Researcher: The target is the RNA chaperone Hfq from Paraburkholderia: MTALPDVQDDFLRILIKNKTAVNVFLVSGIRLSGQLAAFDQFAVLLGSDSGSQLVFKHAISTVLPVNGRAQASEPTEVPVSGGKPNHVRGRVR

The starting binder is: SEIEEEIKKLAEIASQGNLSHKEMQDIMKKMAILYKKLAKKDGKIAEIIEFDIKQIEEVIKNASDKNKKIIKNLLSFDKMMLKIIQS

Co-folded model of the target and the binder:
Amino acid sequence: MTALPDVQDDFLRILIKNKTAVNVFLVSGIRLSGQLAAFDQFAVLLGSDSGSQLVFKHAISTVLPVNGRAQASEPTEVPVSGGKPNHVRGRVR
Amino acid sequence: SEIEEEIKKLAEIASQGNLSHKEMQDIMKKMAILYKKLAKKDGKIAEIIEFDIKQIEEVIKNASDKNKKIIKNLLSFDKMMLKIIQS
């Protein structure tokens, strides 16, 4: 039952707890911005000052903190187990 | 598969935040029917959804008023999913 994007639940929980602004990139390339409020196995709730919207995991390519400065938020880097996430995009240089 | 591709298409439409409440309810219902067709292969999807509903209901108890509204939308979807899958 793992047909959804491979985003770890612990990462999402940290984003919600810290009220971190995120970008949610859809597989079509659309970018949605806001704060995650909740999630389950099918969808995440992305909230903003203007309201909330459901974003279904089948449509999601990536969820990233705004500015990509996860280190500035000072949680761990999120390589939870299998080593390092090496290819986030942005890339190496 | 055709079913997964249709779900992906509907999911992208539903995830863009530009639908009326009625349009969102209609598309969520279509997605739930398609998930039911996929779940025939698993057989445990209803139990998984029941667990998610209980977890979301617990999260609501401690949520702020702003977050309660948002979380109720997700709860509504899960309850619709369960009803359709069990029908």
């Amino acid at each position: 039952m793992t047909a959804l994007p491979d985003v770890q639940d612990d990462f999402l929980r940290i984003l919600i707890k810290n009220k971190t602004a995120v970008n949610v990139f859809l597989v079509s390339g659309i970018r949605l911005s806001g704060q995650l409020a909740a999630f389950d196995q099918f969808a995440v709730l992305l909230g903003s000052d203007s309201g909330s919207q459901l974003v279904f995991k089948h449509a999601i390519s990536t969820v990233l903190p705004v500015n990509g400065r996860a280190q500035a938020s000072e949680p761990t880097e999120v390589p939870v187990s299998g080593g390092k996430p090496n290819h986030v995009r942005g890339r190496v240089r | 598969s055709e079913i997964e591709e249709e779900i992906k298409k509907l999911a992208e439409i539903a995830s863009q935040g530009n639908l009326s409440h009625k349009e969102m309810q209609d598309i969520m219902k279509k997605m739930a029917i398609l998930y039911k067709k996929l779940a025939k292969k698993d057989g445990k999807i209803a139990e998984i959804i029941e667990f998610d509903i209980k977890q979301i209901e617990e999260v609501i108890k401690n949520a702020s008023d702003k977050n309660k509204k948002i979380i109720k939308n997700l709860l509504s979807f899960d309850k619709m999913m369960l009803k359709i899958i069990q029908s």

All structures and binding outcomes here are computed, not measured.

What does N67D, in the binder's helix 4, do?

Modeller: It is predicted to stabilize the complex and is carried forward. N67 only grazes target A37, whereas D67 hydrogen-bonds to target S52, whose hydroxyl suits a carboxylate. The binder also shifts, bringing its I70 against target Q53 and L54, so the new bond may be only part of the benefit.

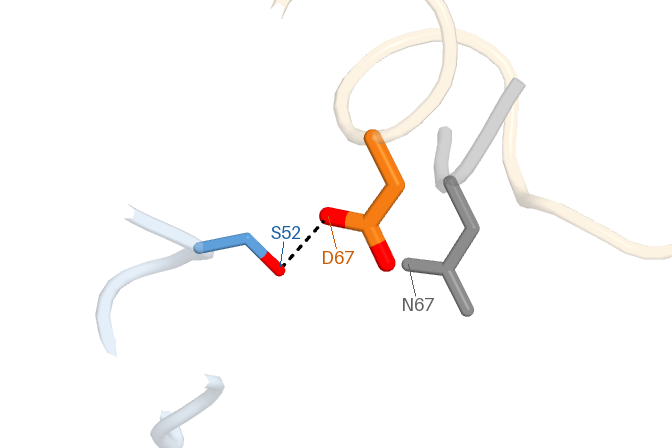
N67D beside target S52, with the old side chain gray, the new one orange and target residues blue. Each close-up shows one of several predicted models, with close polar atoms joined by dashes; the discussion ignores those that don't recur across predictions.

Researcher: And I7R, in helix 1?

Modeller: The design becomes far less likely to bind, by the model. I7 rests against target H58, but with arginine no reliable pose emerges. A long, charged side chain may be a poor replacement for that nonpolar contact.

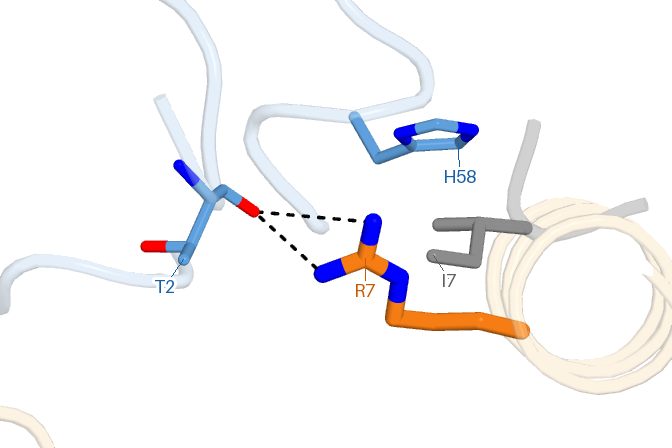
I7R near target T2 and H58.

Researcher: What about A11E, one turn along?

Modeller: That is a predicted loss. A11 sits against target H58 and A59. Glutamate reaches target F56 and hydrogen-bonds to H58, but the pose shifts, costing binder I7 its packing and binder Y35 its hydrogen bond with that histidine. The site seems to suit something small.

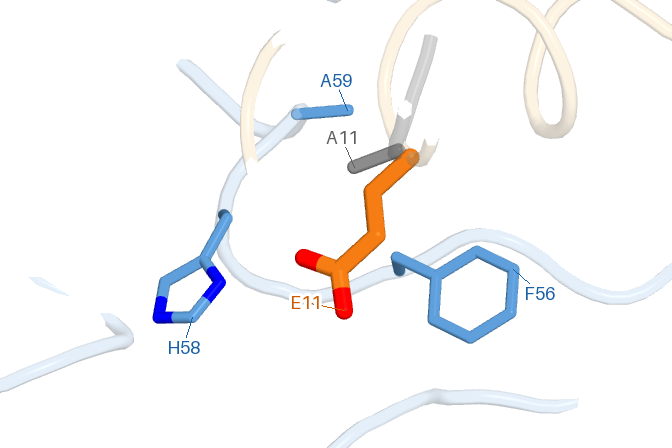
A11E with target F56, H58 and A59.

Researcher: How does A14P+I48V+I49A fare?

Modeller: It is expected to be a much weaker binder. In helix 3, V48 gains packing against target Q41 and F42, while A49 nearly loses F42. P14 still meets target F56, but binder S15 and M28 lose their contacts with it. Proline may distort helix 1, though this step cannot separate the three effects.

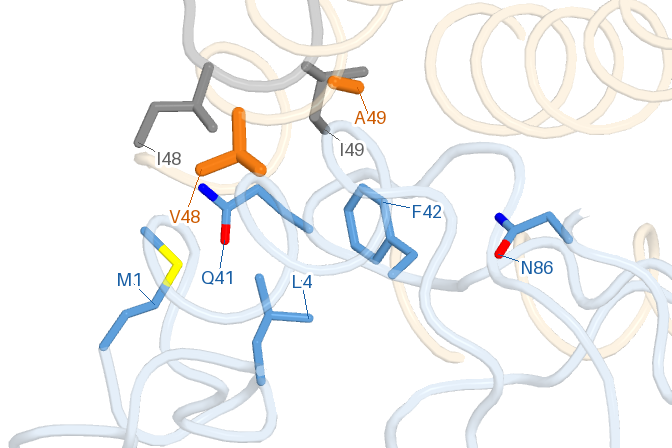
I48V and I49A near target Q41 and F42.

Researcher: What happens with D78Y, in helix 4?

Modeller: It is predicted to destabilize the complex. D78 lies near the like-charged target D40, while tyrosine hydrogen-bonds to D40 and touches target F42. That looks favorable, but binder I70 and L74 lose contacts, which may outweigh it.

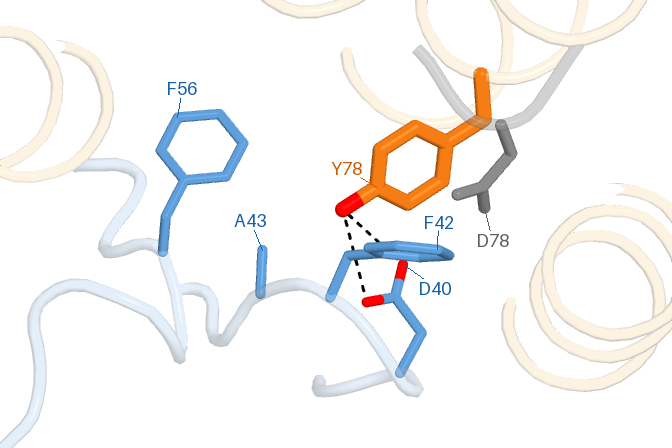
D78Y with target D40, F42, A43 and F56.

Researcher: And M81S, further along that helix?

Modeller: Binding is expected to weaken. Both residues touch target F42, but a small, polar serine probably makes a poorer partner for the aromatic ring.

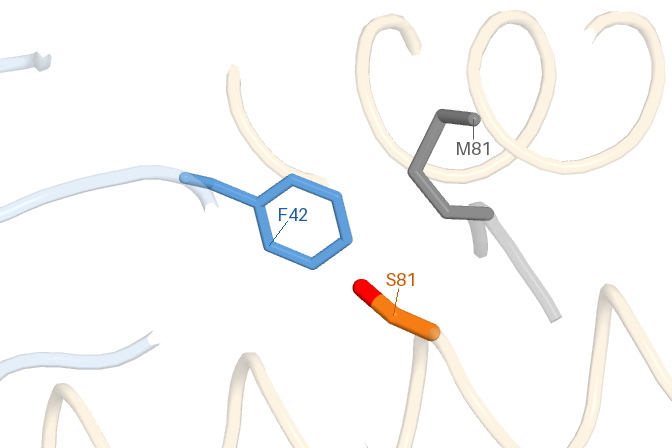
M81S beside target F42.

Researcher: What does E4K+A39R+V59A do?

Modeller: Predicted binding is about the same, so it is not kept. Binder positions 4, in helix 1, and 39, in a loop, make no lasting target contact before or after. In helix 3, V59A gives up packing against target A38 with no evident net cost.

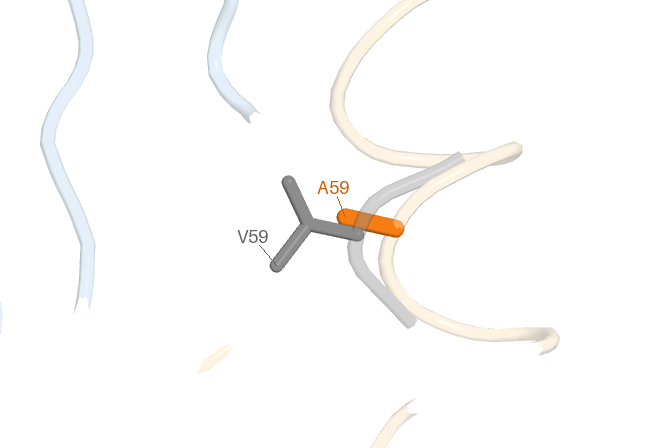
V59A, with the old binder overlaid on the new pose.

Researcher: How about D52N, in helix 3?

Modeller: The model makes it less likely to bind. Asparagine removes a like-charge pairing with target D40 and still hydrogen-bonds to target Q41, but aspartate's bond is specifically to the Q41 backbone. That geometry may matter more than the repulsion.

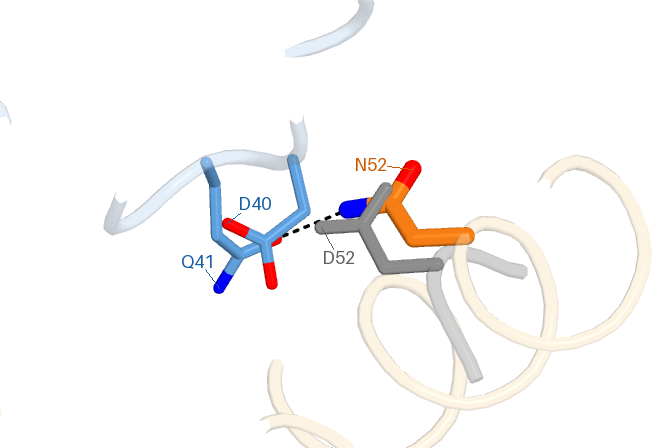
D52N with target D40 and Q41.

Researcher: And K8I, in helix 1?

Modeller: This is a predicted gain, and it joins N67D in the best design so far. Lysine only brushes target H58, while isoleucine packs against both H58 and target V27. A branched, nonpolar side chain plausibly covers that patch better.

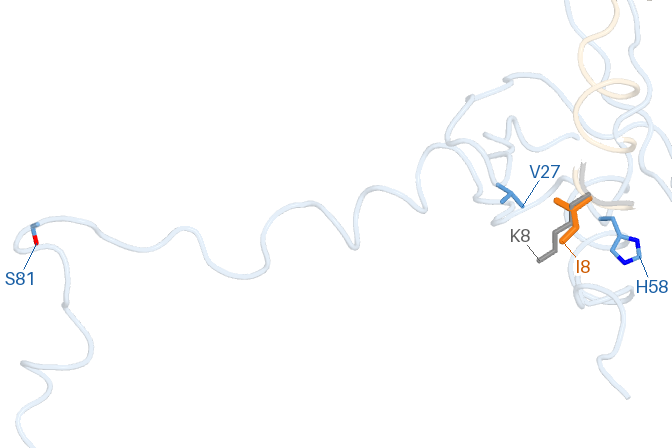
K8I near target V27 and H58.

Researcher: What comes of I48K, in helix 3?

Modeller: The complex is predicted to be about as stable, and I48 stays. Either side chain lies against target Q41, perhaps because lysine's hydrocarbon stem can stand in for isoleucine.

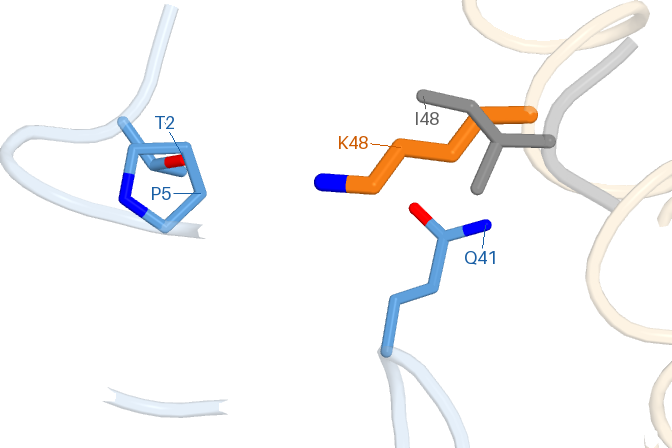
I48K with target T2, P5 and Q41.

Researcher: What about I8Q+A14T+I49F?

Modeller: A large predicted loss, with no dependable pose. Beforehand, binder I8 touches target V27 and H58, A14 meets target F56, and I49 meets target F42. Added polarity at the first site or bulk at the others could be responsible, but none is tested alone.

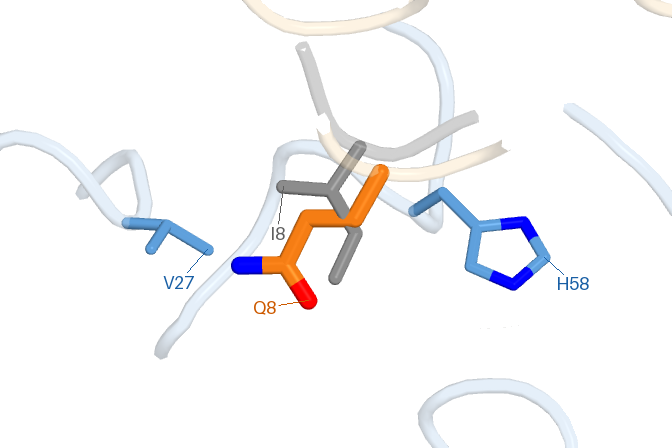
I8Q overlaid on the earlier pose, near target V27 and H58.

Researcher: And M81V, in helix 4?

Modeller: Expected binding hardly changes, so this step is not adopted. Valine preserves the contact with target F42. Set beside serine, it suggests that nonpolar character matters more here than length.

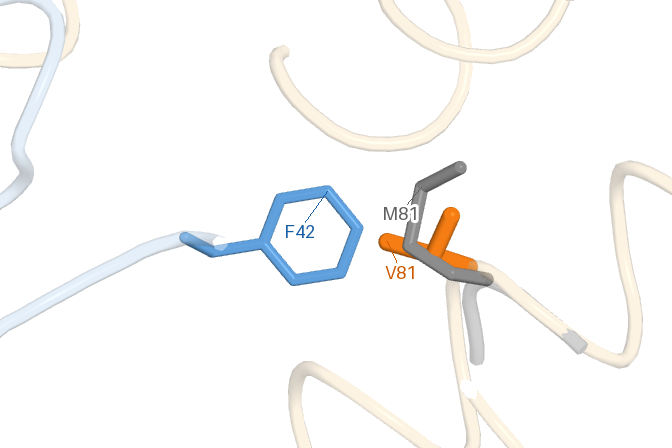
M81V beside target F42.

Researcher: How does E12V+I71L+M81V fare?

Modeller: It is expected to be a stronger binder, and all three substitutions are carried forward. In helix 1, V12 keeps only target A59, giving up glutamate's contact with target L26 and its hydrogen bonds to V27 and S28. In helix 4, L71 and V81 retain target L45 and F42, respectively. Elsewhere, binder Q16 gains target I30 and binder D67 gains L45, while binder I8 loses V27. M81V alone is neutral, which points to the other two or the combination, but the contacts offer no clear explanation.

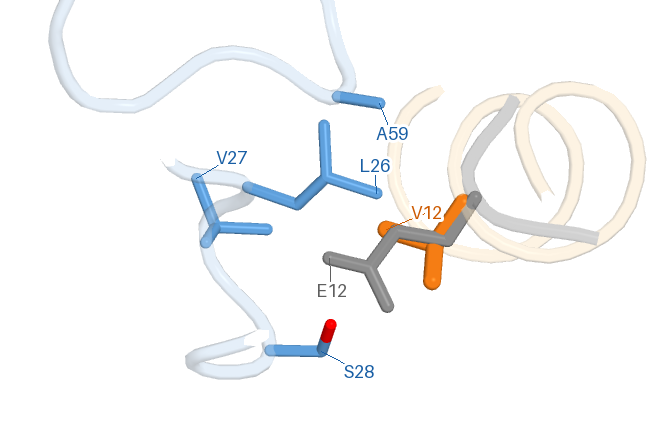
E12V with target L26, V27, S28 and A59.

Researcher: What does S15L+L38V+D52Q do?

Modeller: It is predicted to destabilize the complex greatly, leaving no trustworthy pose. S15, in helix 1, has backbone-mediated hydrogen bonds with target Q53 and F56, and binder D52 bonds to the target Q41 backbone. Larger residues may disrupt these close fits. L38 has no steady target contact, though changing it could disturb helix 2.

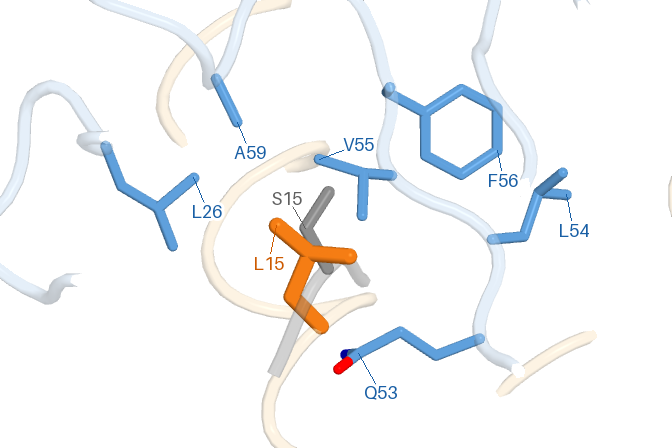
S15L near target Q53, V55 and F56.

Researcher: And D78I, in helix 4?

Modeller: Binding becomes less likely, by the model. Isoleucine removes the like charge beside target D40 and packs against D40 and F42. As with tyrosine, apparently better local contacts fail to explain the outcome.

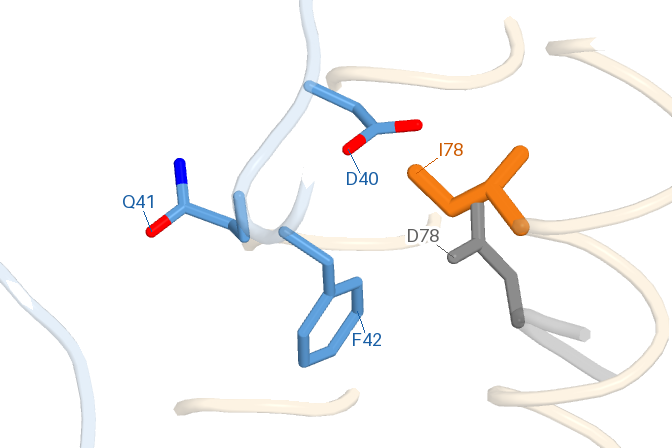
D78I with target D40, Q41 and F42.

Researcher: What about V59S, in helix 3?

Modeller: That gives a predicted loss. Valine by now only skims target A38, and serine makes no persistent contact. Since alanine is tolerated in the earlier combination, serine's polarity or weaker helix preference may be unsettling the binder itself.

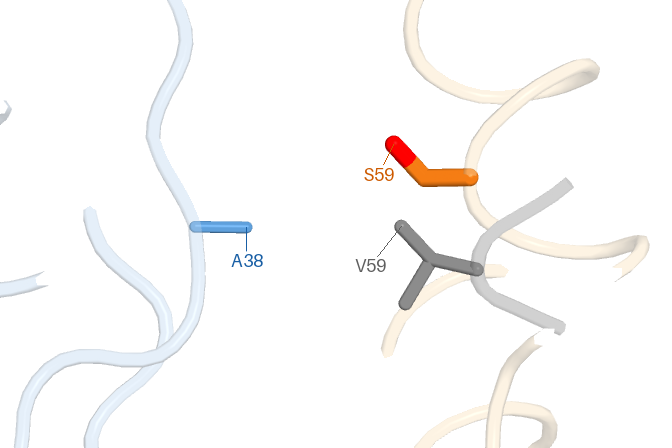
V59S near target A38.

Researcher: How does I70Q, in helix 4, do?

Modeller: It is about equally likely to bind, by the model, so I70 remains. Glutamine keeps the contacts with target L45, S52 and L54 and adds Q53, suggesting this site tolerates a polar tip.

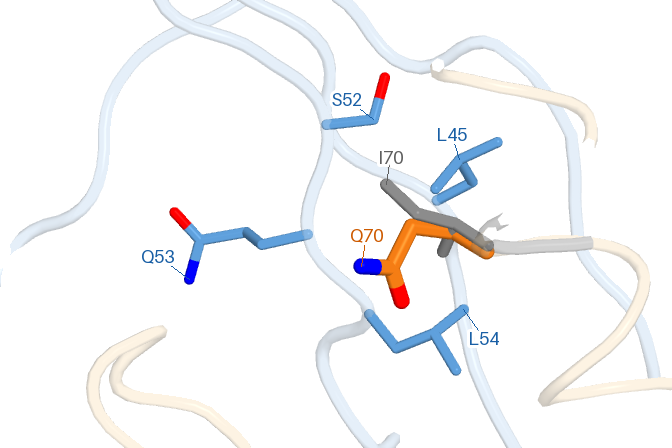
I70Q with target L45, S52, Q53 and L54.

Researcher: And K66R, in the same helix?

Modeller: There is no appreciable predicted change, and it is not kept. Lysine scarcely reaches target G51 and S52, while arginine packs against both and hydrogen-bonds to S52. The cost of ordering a flexible side chain may offset that bond.

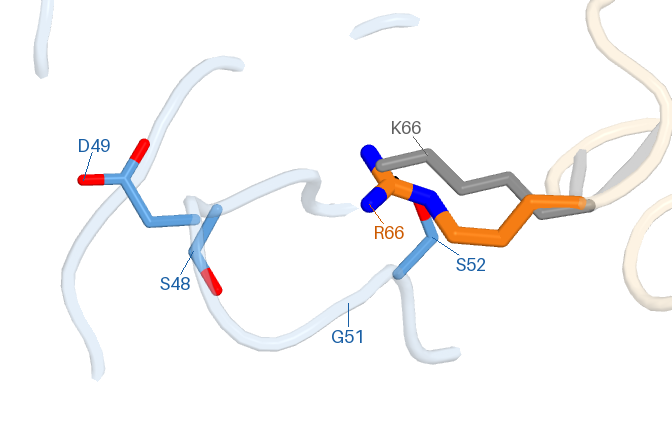
K66R near target G51 and S52.

Researcher: Which design is best overall?

Modeller: The one carrying K8I+E12V+N67D+I71L+M81V, expected to be a far stronger binder than the start, with a confidently modelled interface: SEIEEEIIKLAVIASQGNLSHKEMQDIMKKMAILYKKLAKKDGKIAEIIEFDIKQIEEVIKNASDKDKKILKNLLSFDKMVLKIIQS

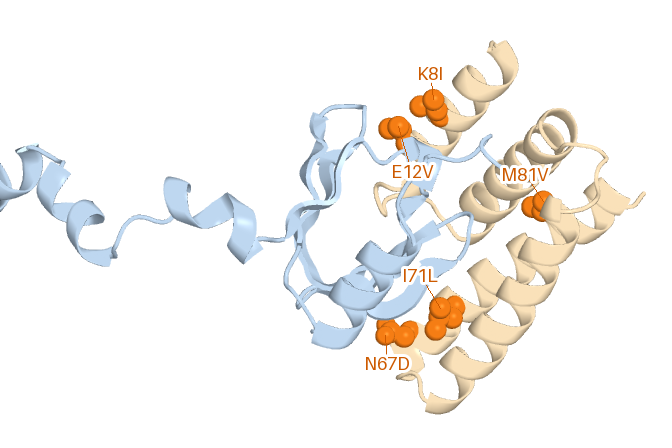
The final complex, with the target pale blue, the binder pale orange and side chains that differ from the start as orange spheres.

Researcher: What does this target want from a binder?

Modeller: The predictions favor nonpolar cover around target F42, F56 and H58. Binder helix 1 supplies isoleucines at 7 and 8 against H58, with small alanines at 11 and 14. Binder M28, M31 and F77 meet F56, Y35 bridges H58 and F42, and I49 and a nonpolar residue at 81 also cover F42. Binder I70, L71 and L74 lie over target L45 and L54, though position 70 accepts glutamine.

They also favor short polar side chains at particular hydrogen bonds: binder S15 to the target F56 backbone, D52 to the target Q41 backbone, and D67 to target S52.

In the binder, they disfavor arginine at 7, glutamate at 11, serine at 59 or 81, and the combinations that alter 14 with 49, or 15 with 52. They also favor keeping D52 and D78 despite the nearby target D40, since every step that removes either charge is a predicted loss.